# Fitting a minibinder to a Paraburkholderia transporter

An exposed beta strand poses a double chemical problem: its backbone offers hydrogen bonds in a fixed geometry, while the side chains around it form an uneven mix of greasy and charged surfaces. The target here, a transporter from Paraburkholderia (possibly a single domain of it), presents such a site beside a short helix.

Target sequence: MDTPTPRIRNQFHGRIVGIIRGEAHSEVDVSTAAGIFTSVIETRILDQLGLDAGAMVIAIVKSADVRLAMP

Starting minibinder, 89 residues: SLSADVLYLLPLDTGNLYAIQYLEFGDVDIFIGIKWDPKTDEAKIYIYLPSDDPNVSFDEAKEVAEEIAESILEEMKTDPDIQEIIKNV

All structures and binding effects described here are computational predictions, with no experimental measurement behind them.

At the start, the binder's first strand pairs with the target backbone from Met56 to Ala64, and its other strands cover the target's helix and neighboring residues. Each variant is made from, and compared with, the best design so far, called the working design. Changes are always in the binder.

## L2I

Problem: Leu2, at the beginning of the binder's first strand, rests against target Leu68. What happens when it becomes isoleucine?

Solution: Predicted binding is about the same, and Leu2 stays. Ile2 makes no lasting contact with the target, which suggests that the contact it gives up is worth little.

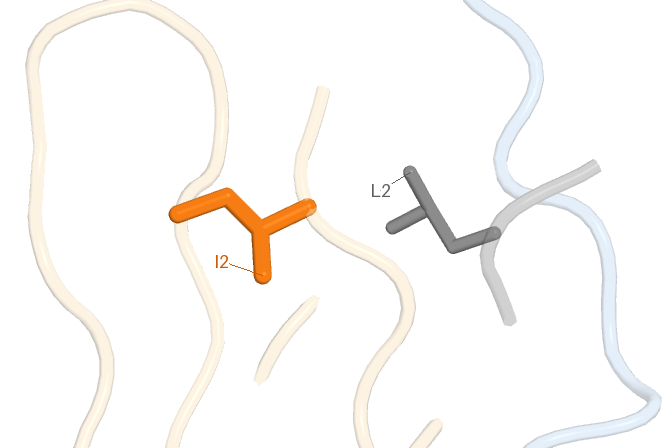
L2I, with the old binder laid onto the new pose, the old side chain gray and the new one orange; target residues, blue in close-ups, are too distant to be drawn here. In every panel, a dashed line is a polar contact in that particular model; the text counts only contacts that most of the models share.

## L10Y and Y48A

Problem: Binder Leu10 forms a backbone hydrogen bond with target Ile58, while Tyr48, in the binder's fourth strand, lies against target Glu42 and Arg44. How do tyrosine at 10 and alanine at 48 fare?

Solution: The pair gives stronger predicted binding, and both changes enter the working design. Tyr10 keeps the backbone bond, Ala48 still touches target Glu42, and binder Leu9 gains contact with target Val30. Removing a bulky ring at 48 may let the sheet settle, but neither change can be credited alone.

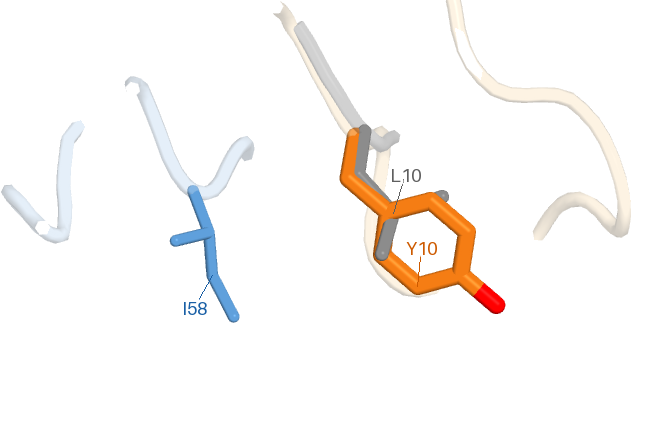
L10Y beside target Ile58.

## F31W and P50E

Problem: Phe31, in the binder's third strand, contacts target His25, Val40, Ile41 and Glu42. Pro50, in its fourth, has no steady partner. What follows from tryptophan at 31 and glutamate at 50?

Solution: Predicted binding is stronger, and both are carried forward. Trp31 meets the same target residues, perhaps covering them more fully with its larger ring. Glu50 hydrogen-bonds to target His25 but sits near the like charge of target Glu42, so its net contribution is uncertain. Binder Leu9 loses its contact with target Val30.

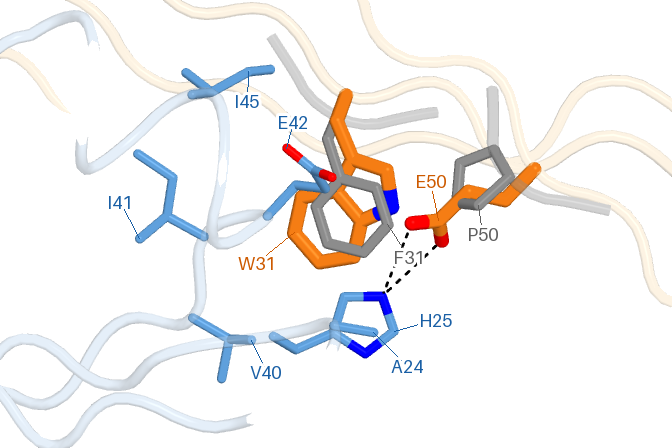
F31W and P50E with target Ala24, His25, Val40, Ile41, Glu42 and Ile45.

## Y46F

Problem: Tyr46, in the binder's fourth strand, leans on Ile45, Gln48 and Leu49 of the target helix. Does removing its hydroxyl matter?

Solution: There is no clear shift in predicted binding, so Tyr46 remains. Phenylalanine touches the same residues, implying that the ring does the packing.

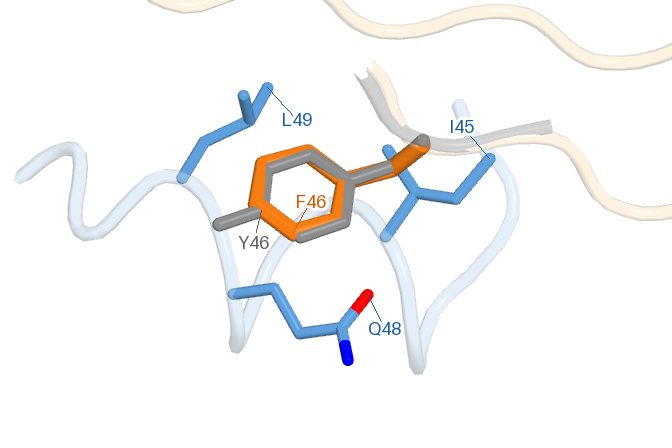
Y46F against target Ile45, Gln48 and Leu49.

## L7N and D13F

Problem: Leu7, in the binder's first strand, touches target Phe37, and binder loop residue Asp13 grazes target Ala55. What do asparagine at 7 and phenylalanine at 13 do?

Solution: Predicted binding is far weaker, and the variant is dropped. The complex cannot be modelled reliably, so its new contacts are unknown. Asparagine is polar and a poor strand former and may unsettle the pairing strand, though the loop change could also be responsible.

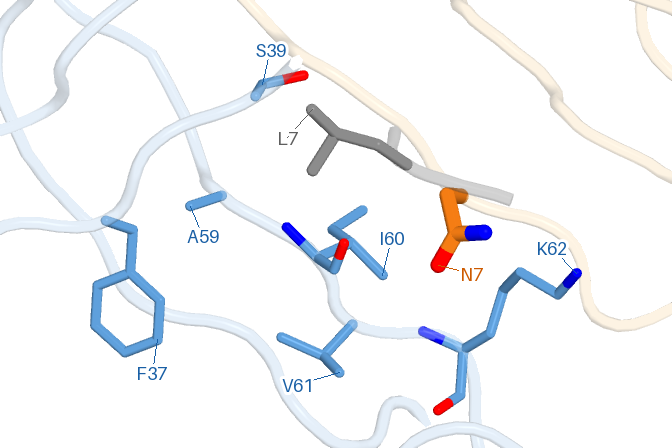
L7N with target Phe37, Ser39, Ala59, Ile60, Val61 and Lys62.

## L2F

Problem: In the working design, binder Leu2 now lies against target Val66 and Met70. How does an aromatic ring fare here?

Solution: The variant leaves predicted binding essentially unchanged and is not kept. Phe2 contacts target Val66 and Leu68 and adds a backbone hydrogen bond to that valine. This end of the chain seems able to trade contacts at little gain or cost.

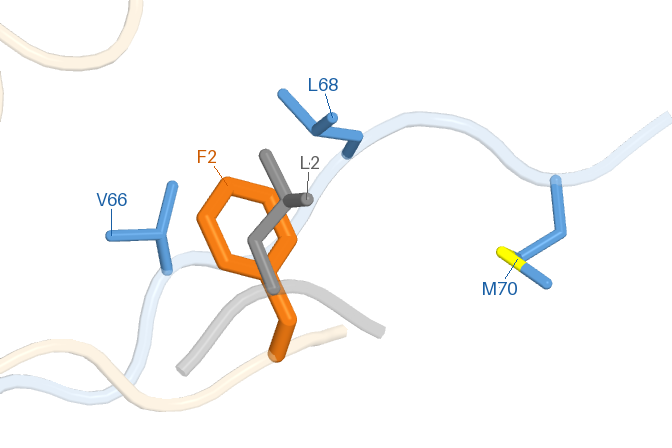
L2F near target Val66, Leu68 and Met70.

## N16I

Problem: Asn16, in the binder's second strand, has no consistent contact with the target. What is the effect of isoleucine?

Solution: Predicted binding becomes stronger, and Ile16 joins the working design. It has no steady target contact either, so contacts do not explain the gain. One possibility is that a beta-branched residue, well suited to strands, steadies the binder's sheet.

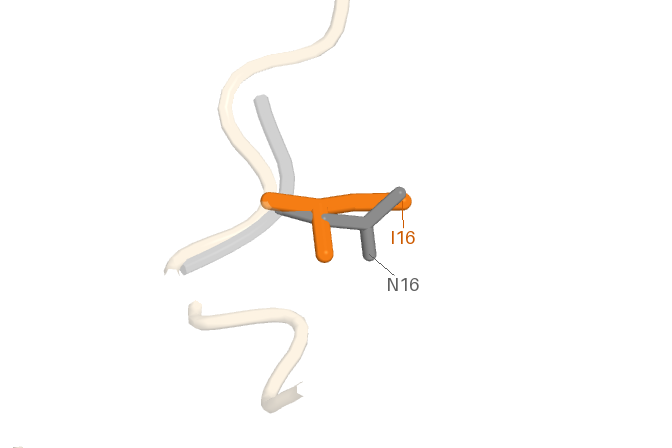
N16I, with no target residue near enough to be drawn.

## W31Y and Y46L

Problem: Binder Trp31 covers target His25, Val40, Ile41 and Glu42, and binder Tyr46 meets target Ile45, Gln48 and Leu49. What if they become tyrosine and leucine, respectively?

Solution: The result is weaker predicted binding, and neither change is kept. Tyr31 hydrogen-bonds to target His25 but loses Val40, while Leu46 retains the helix contacts. Binder Ala48 loses target Ile45, and binder Leu9 regains target Val30. Smaller side chains may fill the interface less well, though the cost cannot be divided between them.

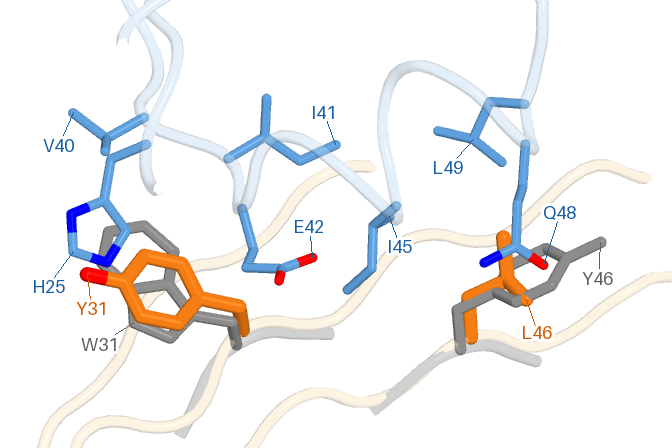
W31Y and Y46L with target His25, Val40, Ile41, Glu42, Ile45, Gln48 and Leu49.

## E75W

Problem: Glu75, in the binder's first helix, only brushes target Lys62. What does tryptophan do here?

Solution: Predicted binding weakens, so Glu75 stays. Trp75 does reach target Ala64, but that small patch may not repay the cost of accommodating a bulky ring.

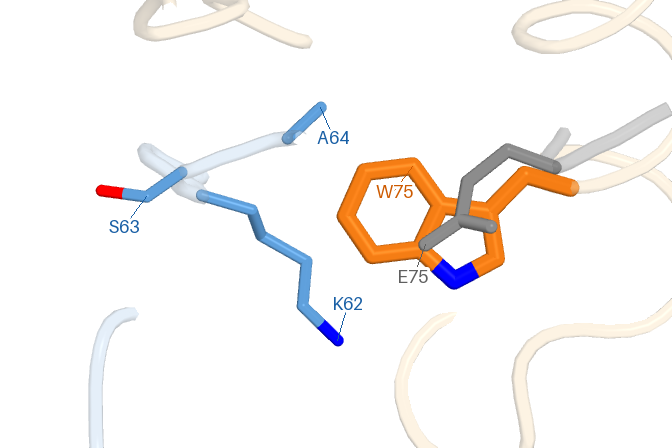
E75W near target Lys62, Ser63 and Ala64.

## D81S and I82V

Problem: In the binder's second helix, Asp81 forms a salt bridge with target Lys62, and Ile82 lightly touches target Ile60. How do serine at 81 and valine at 82 compare?

Solution: Together they make predicted binding weaker and are set aside. Ser81 only skims target Arg9, Gln11 and Ile60, and Val82 remains marginal. Binder Asp5 also loses its contact with target Val61 and its hydrogen bond to Ser63. The missing salt bridge is a plausible cause, but it is not tested alone.

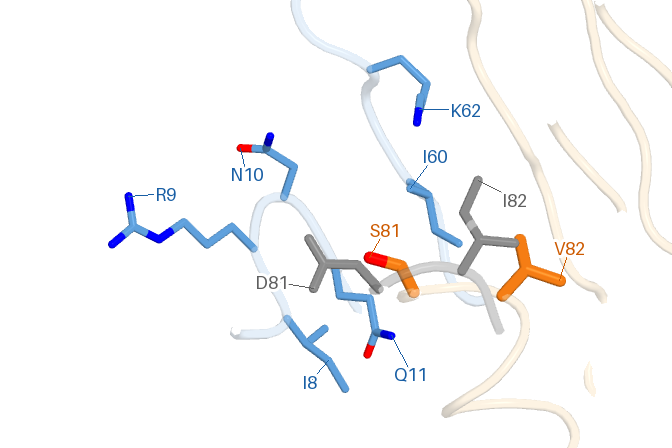
D81S and I82V with target Ile8, Arg9, Asn10, Gln11, Ile60 and Lys62.

## Y10L and L49P

Problem: Binder Tyr10 both rests on target Ile58 and bonds to its backbone. The binder's own Leu49, in the fourth strand, has no steady target contact. What happens with leucine at 10 and proline at 49?

Solution: Predicted binding holds about level, and the working design stands. Leu10 keeps the backbone bond without the packing, and Pro49 finds no regular partner. Binder Ile20 gains target Leu49, while binder Asp81 loses its salt bridge to target Lys62. Unless these effects cancel, neither the ring at 10 nor that bridge appears essential.

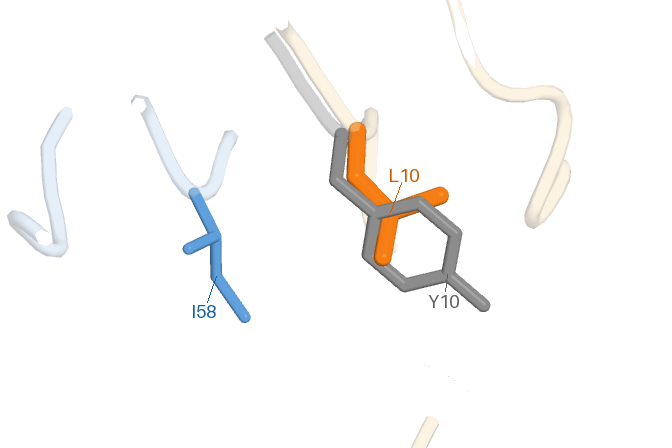
Y10L beside target Ile58.

## Y8F and W31F

Problem: Binder Tyr8 pairs with the backbone of target Ile60 and lies against both that residue and Lys62. Binder Trp31 covers target His25 and Val40 through Glu42. What if both become phenylalanine?

Solution: This variant has weaker predicted binding and is discarded. Phe8 preserves the tyrosine's contacts, whereas Phe31 loses target Val40, making position 31 the likelier cause.

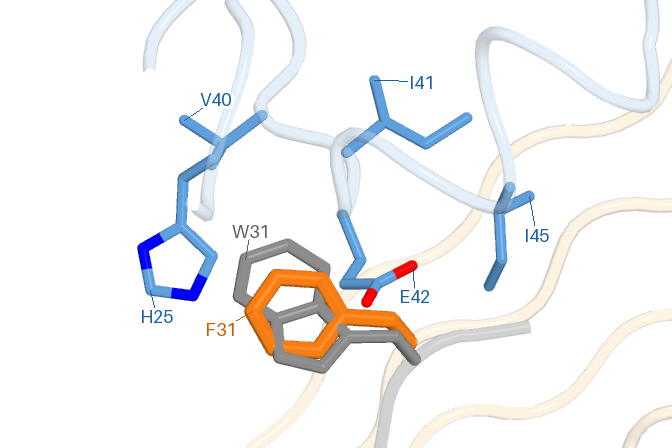
W31F with target His25, Val40, Ile41, Glu42 and Ile45.

## V6Y and Y8L

Problem: Binder Val6 shares a backbone hydrogen bond with target Lys62, and binder Tyr8 lies across target Ile60 and Lys62. What comes of tyrosine at 6 and leucine at 8?

Solution: Little changes in predicted binding, and the pair is not adopted. Tyr6 touches target Lys62 without the backbone bond, and Leu8 keeps only target Ile60. Binder Asp5 loses target Val61 and Ser63, and binder Asp79 loses its salt bridge. New backbone bonds from binder Ser1 and Leu2 to target Ala69 and Ile36, respectively, may compensate.

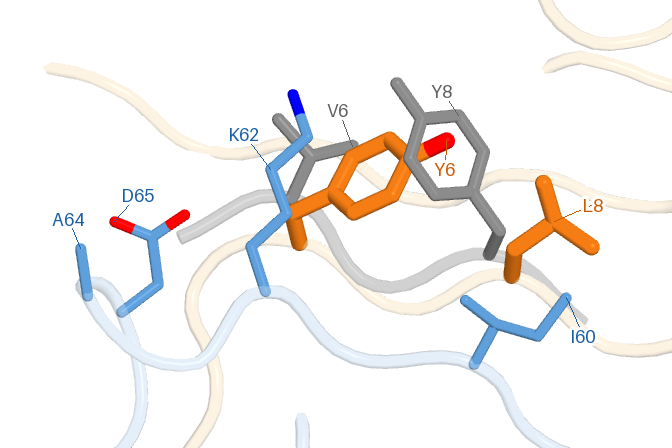
V6Y and Y8L with target Ile60, Lys62, Ala64 and Asp65.

## L12N and K35S

Problem: Binder loop residue Leu12 bonds to the backbone of target Met56 and nestles against Met56 and Ile58. Lys35, in the binder's third strand, hydrogen-bonds to the backbone of target Gln48 and touches target Leu49. How do asparagine at 12 and serine at 35 fare?

Solution: Predicted binding is much weaker, so both original residues stay. Asn12 retains the backbone bond but loses the packing, and Ser35 loses the hydrogen bond and scarcely reaches target Leu49. Either loss could matter, and a new contact between binder Leu2 and target Leu68 evidently does not make up for them.

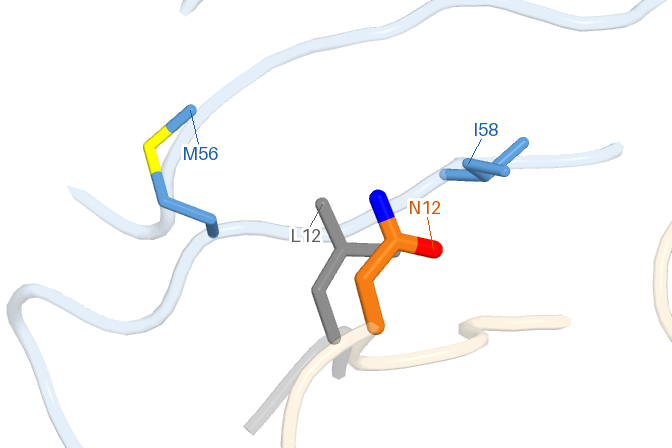
L12N beside target Met56 and Ile58.

## W31F and E67M

Problem: Binder Trp31 sits on target His25 and Val40 through Glu42, while Glu67, in the binder's first helix, grazes target Leu68. What results from phenylalanine at 31 and methionine at 67?

Solution: Far weaker predicted binding rules this variant out. Phe31 loses target Val40, Met67 only brushes target Met70, and binder Leu9 picks up target Val30. The smaller ring probably contributes, but the contacts do not explain so large a drop.

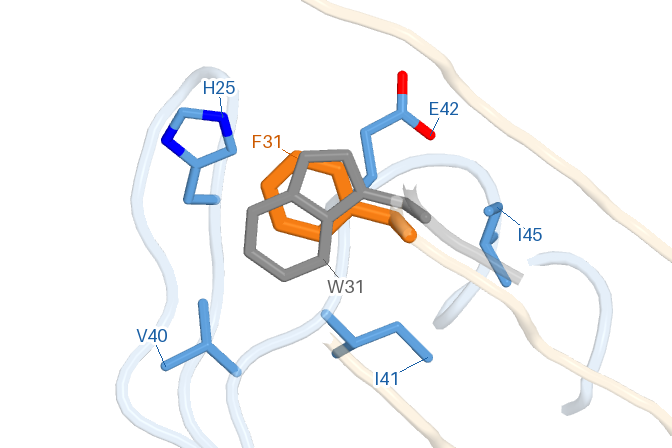
W31F amid target His25, Val40, Ile41, Glu42 and Ile45.

## W31F

Problem: What happens when binder Trp31, against target His25, Val40, Ile41 and Glu42, becomes phenylalanine with no accompanying change?

Solution: Predicted binding is weaker, and Trp31 is retained. Again the contact with target Val40 disappears as binder Leu9 gains target Val30. This variant isolates the benefit of tryptophan. Since phenylalanine does reach target Val40 in the starting design, the advantage probably lies in fuller coverage of the whole patch.

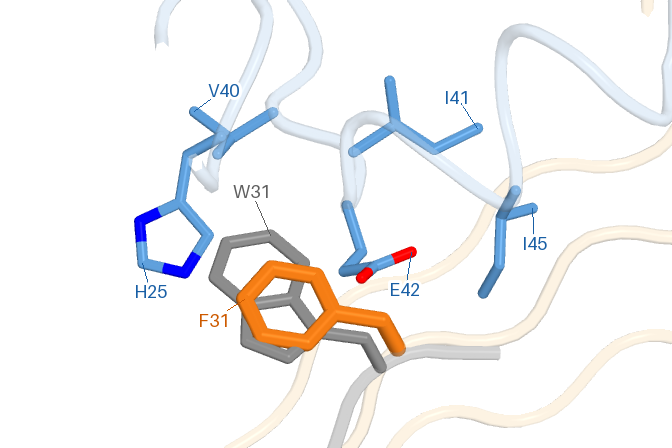
W31F facing target His25, Val40, Ile41, Glu42 and Ile45.

## E75R

Problem: Binder Glu75 makes only glancing contact with target Lys62. What does reversing its charge with arginine do?

Solution: Predicted binding is about as strong as before, and Glu75 remains. Arg75 hydrogen-bonds to the backbone of target Ser63, perhaps gaining little over a bond to water. Because either charge is tolerated and tryptophan does less well, this position may prefer a flexible, polar side chain.

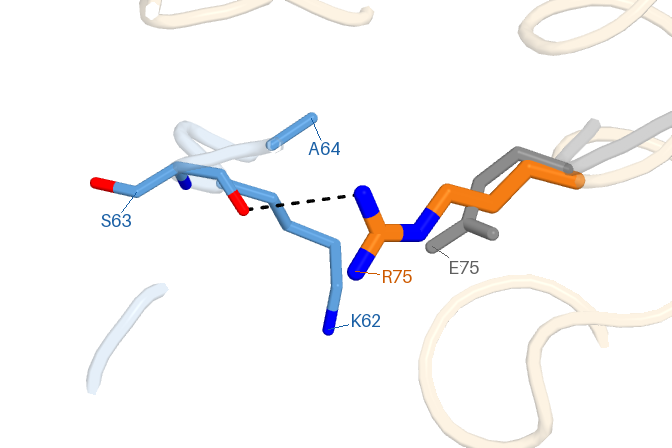
E75R near target Lys62, Ser63 and Ala64.

## Y18F

Problem: Tyr18, in the binder's second strand, presses against target Leu49 and Leu51. How does phenylalanine compare?

Solution: No real difference appears in predicted binding, so Tyr18 stays. Phe18 keeps both contacts, and binder Ile20 gains target Leu49. The ring seems sufficient for these nonpolar partners.

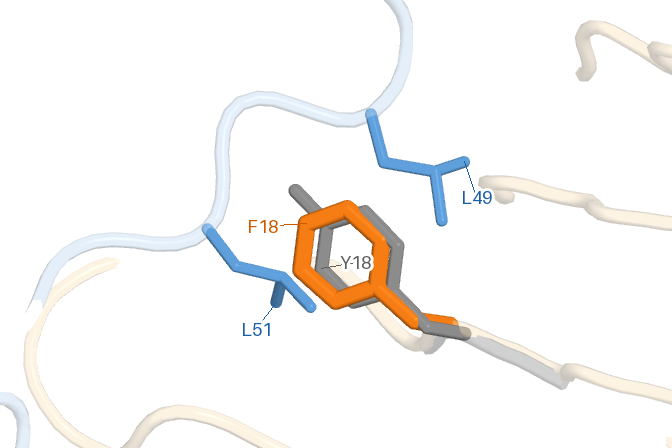
Y18F against target Leu49 and Leu51.

## P11L

Problem: Pro11, at the end of the binder's first strand, touches target Val57. What is the effect of leucine?

Solution: Leucine makes predicted binding stronger and enters the working design. Leu11 keeps target Val57 and extends to target Leu51 and Ala55, while binder Val64 gains target Leu68. The longer side chain probably fills a nonpolar patch that proline cannot span, and it may also relax the strand's backbone.

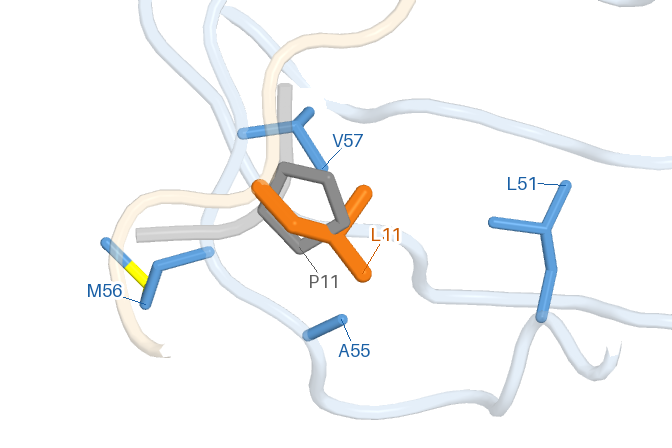
P11L with target Leu51, Ala55, Met56 and Val57.

## The resulting design

The best design overall carries L10Y, P11L, N16I, F31W, Y48A and P50E. Its predicted binding is far stronger than that of the starting design, and its interface is modelled with confidence.

Final sequence: SLSADVLYLYLLDTGILYAIQYLEFGDVDIWIGIKWDPKTDEAKIYIALESDDPNVSFDEAKEVAEEIAESILEEMKTDPDIQEIIKNV

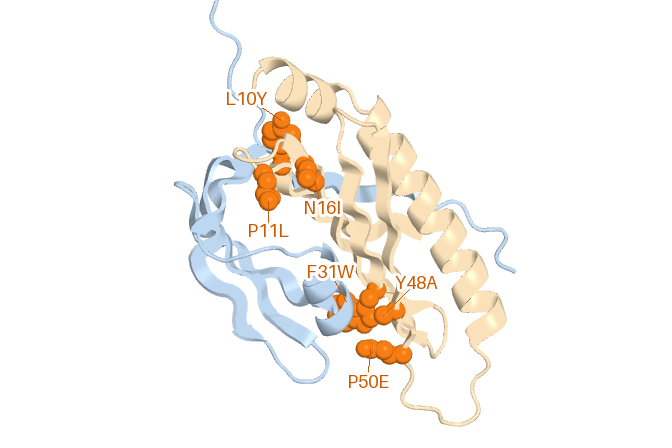
The whole final complex, with the target pale blue, the binder pale orange and the side chains that differ from the start as orange spheres.

## What this target wants from a binder

The predictions favor a paired strand flanked by well-fitted nonpolar side chains. Binder positions 2, 4, 6, 8, 10 and 12 supply backbone hydrogen bonds along the target from Val66 to Met56. Around them, the clearest preferences are leucine at 11, against target Leu51, Ala55 and Val57, and tryptophan at 31, over target His25 and Val40 through Glu42. Isoleucine at binder position 16 also helps, apparently indirectly.

Either tyrosine or phenylalanine serves at binder positions 18 and 46, near the target helix. Binder Asp79 and Asp81 offer negative charge to target Lys62. Binder Tyr10, Ala48 and Glu50 belong to favored pairs of changes, with their individual value unresolved.

The predictions disfavor a smaller ring at binder position 31 and tryptophan at 75. Less certainly, because the evidence comes from paired changes, they also argue against polar replacements for binder Leu7 and Leu12, and against trimming binder Lys35 or Asp81 to serine.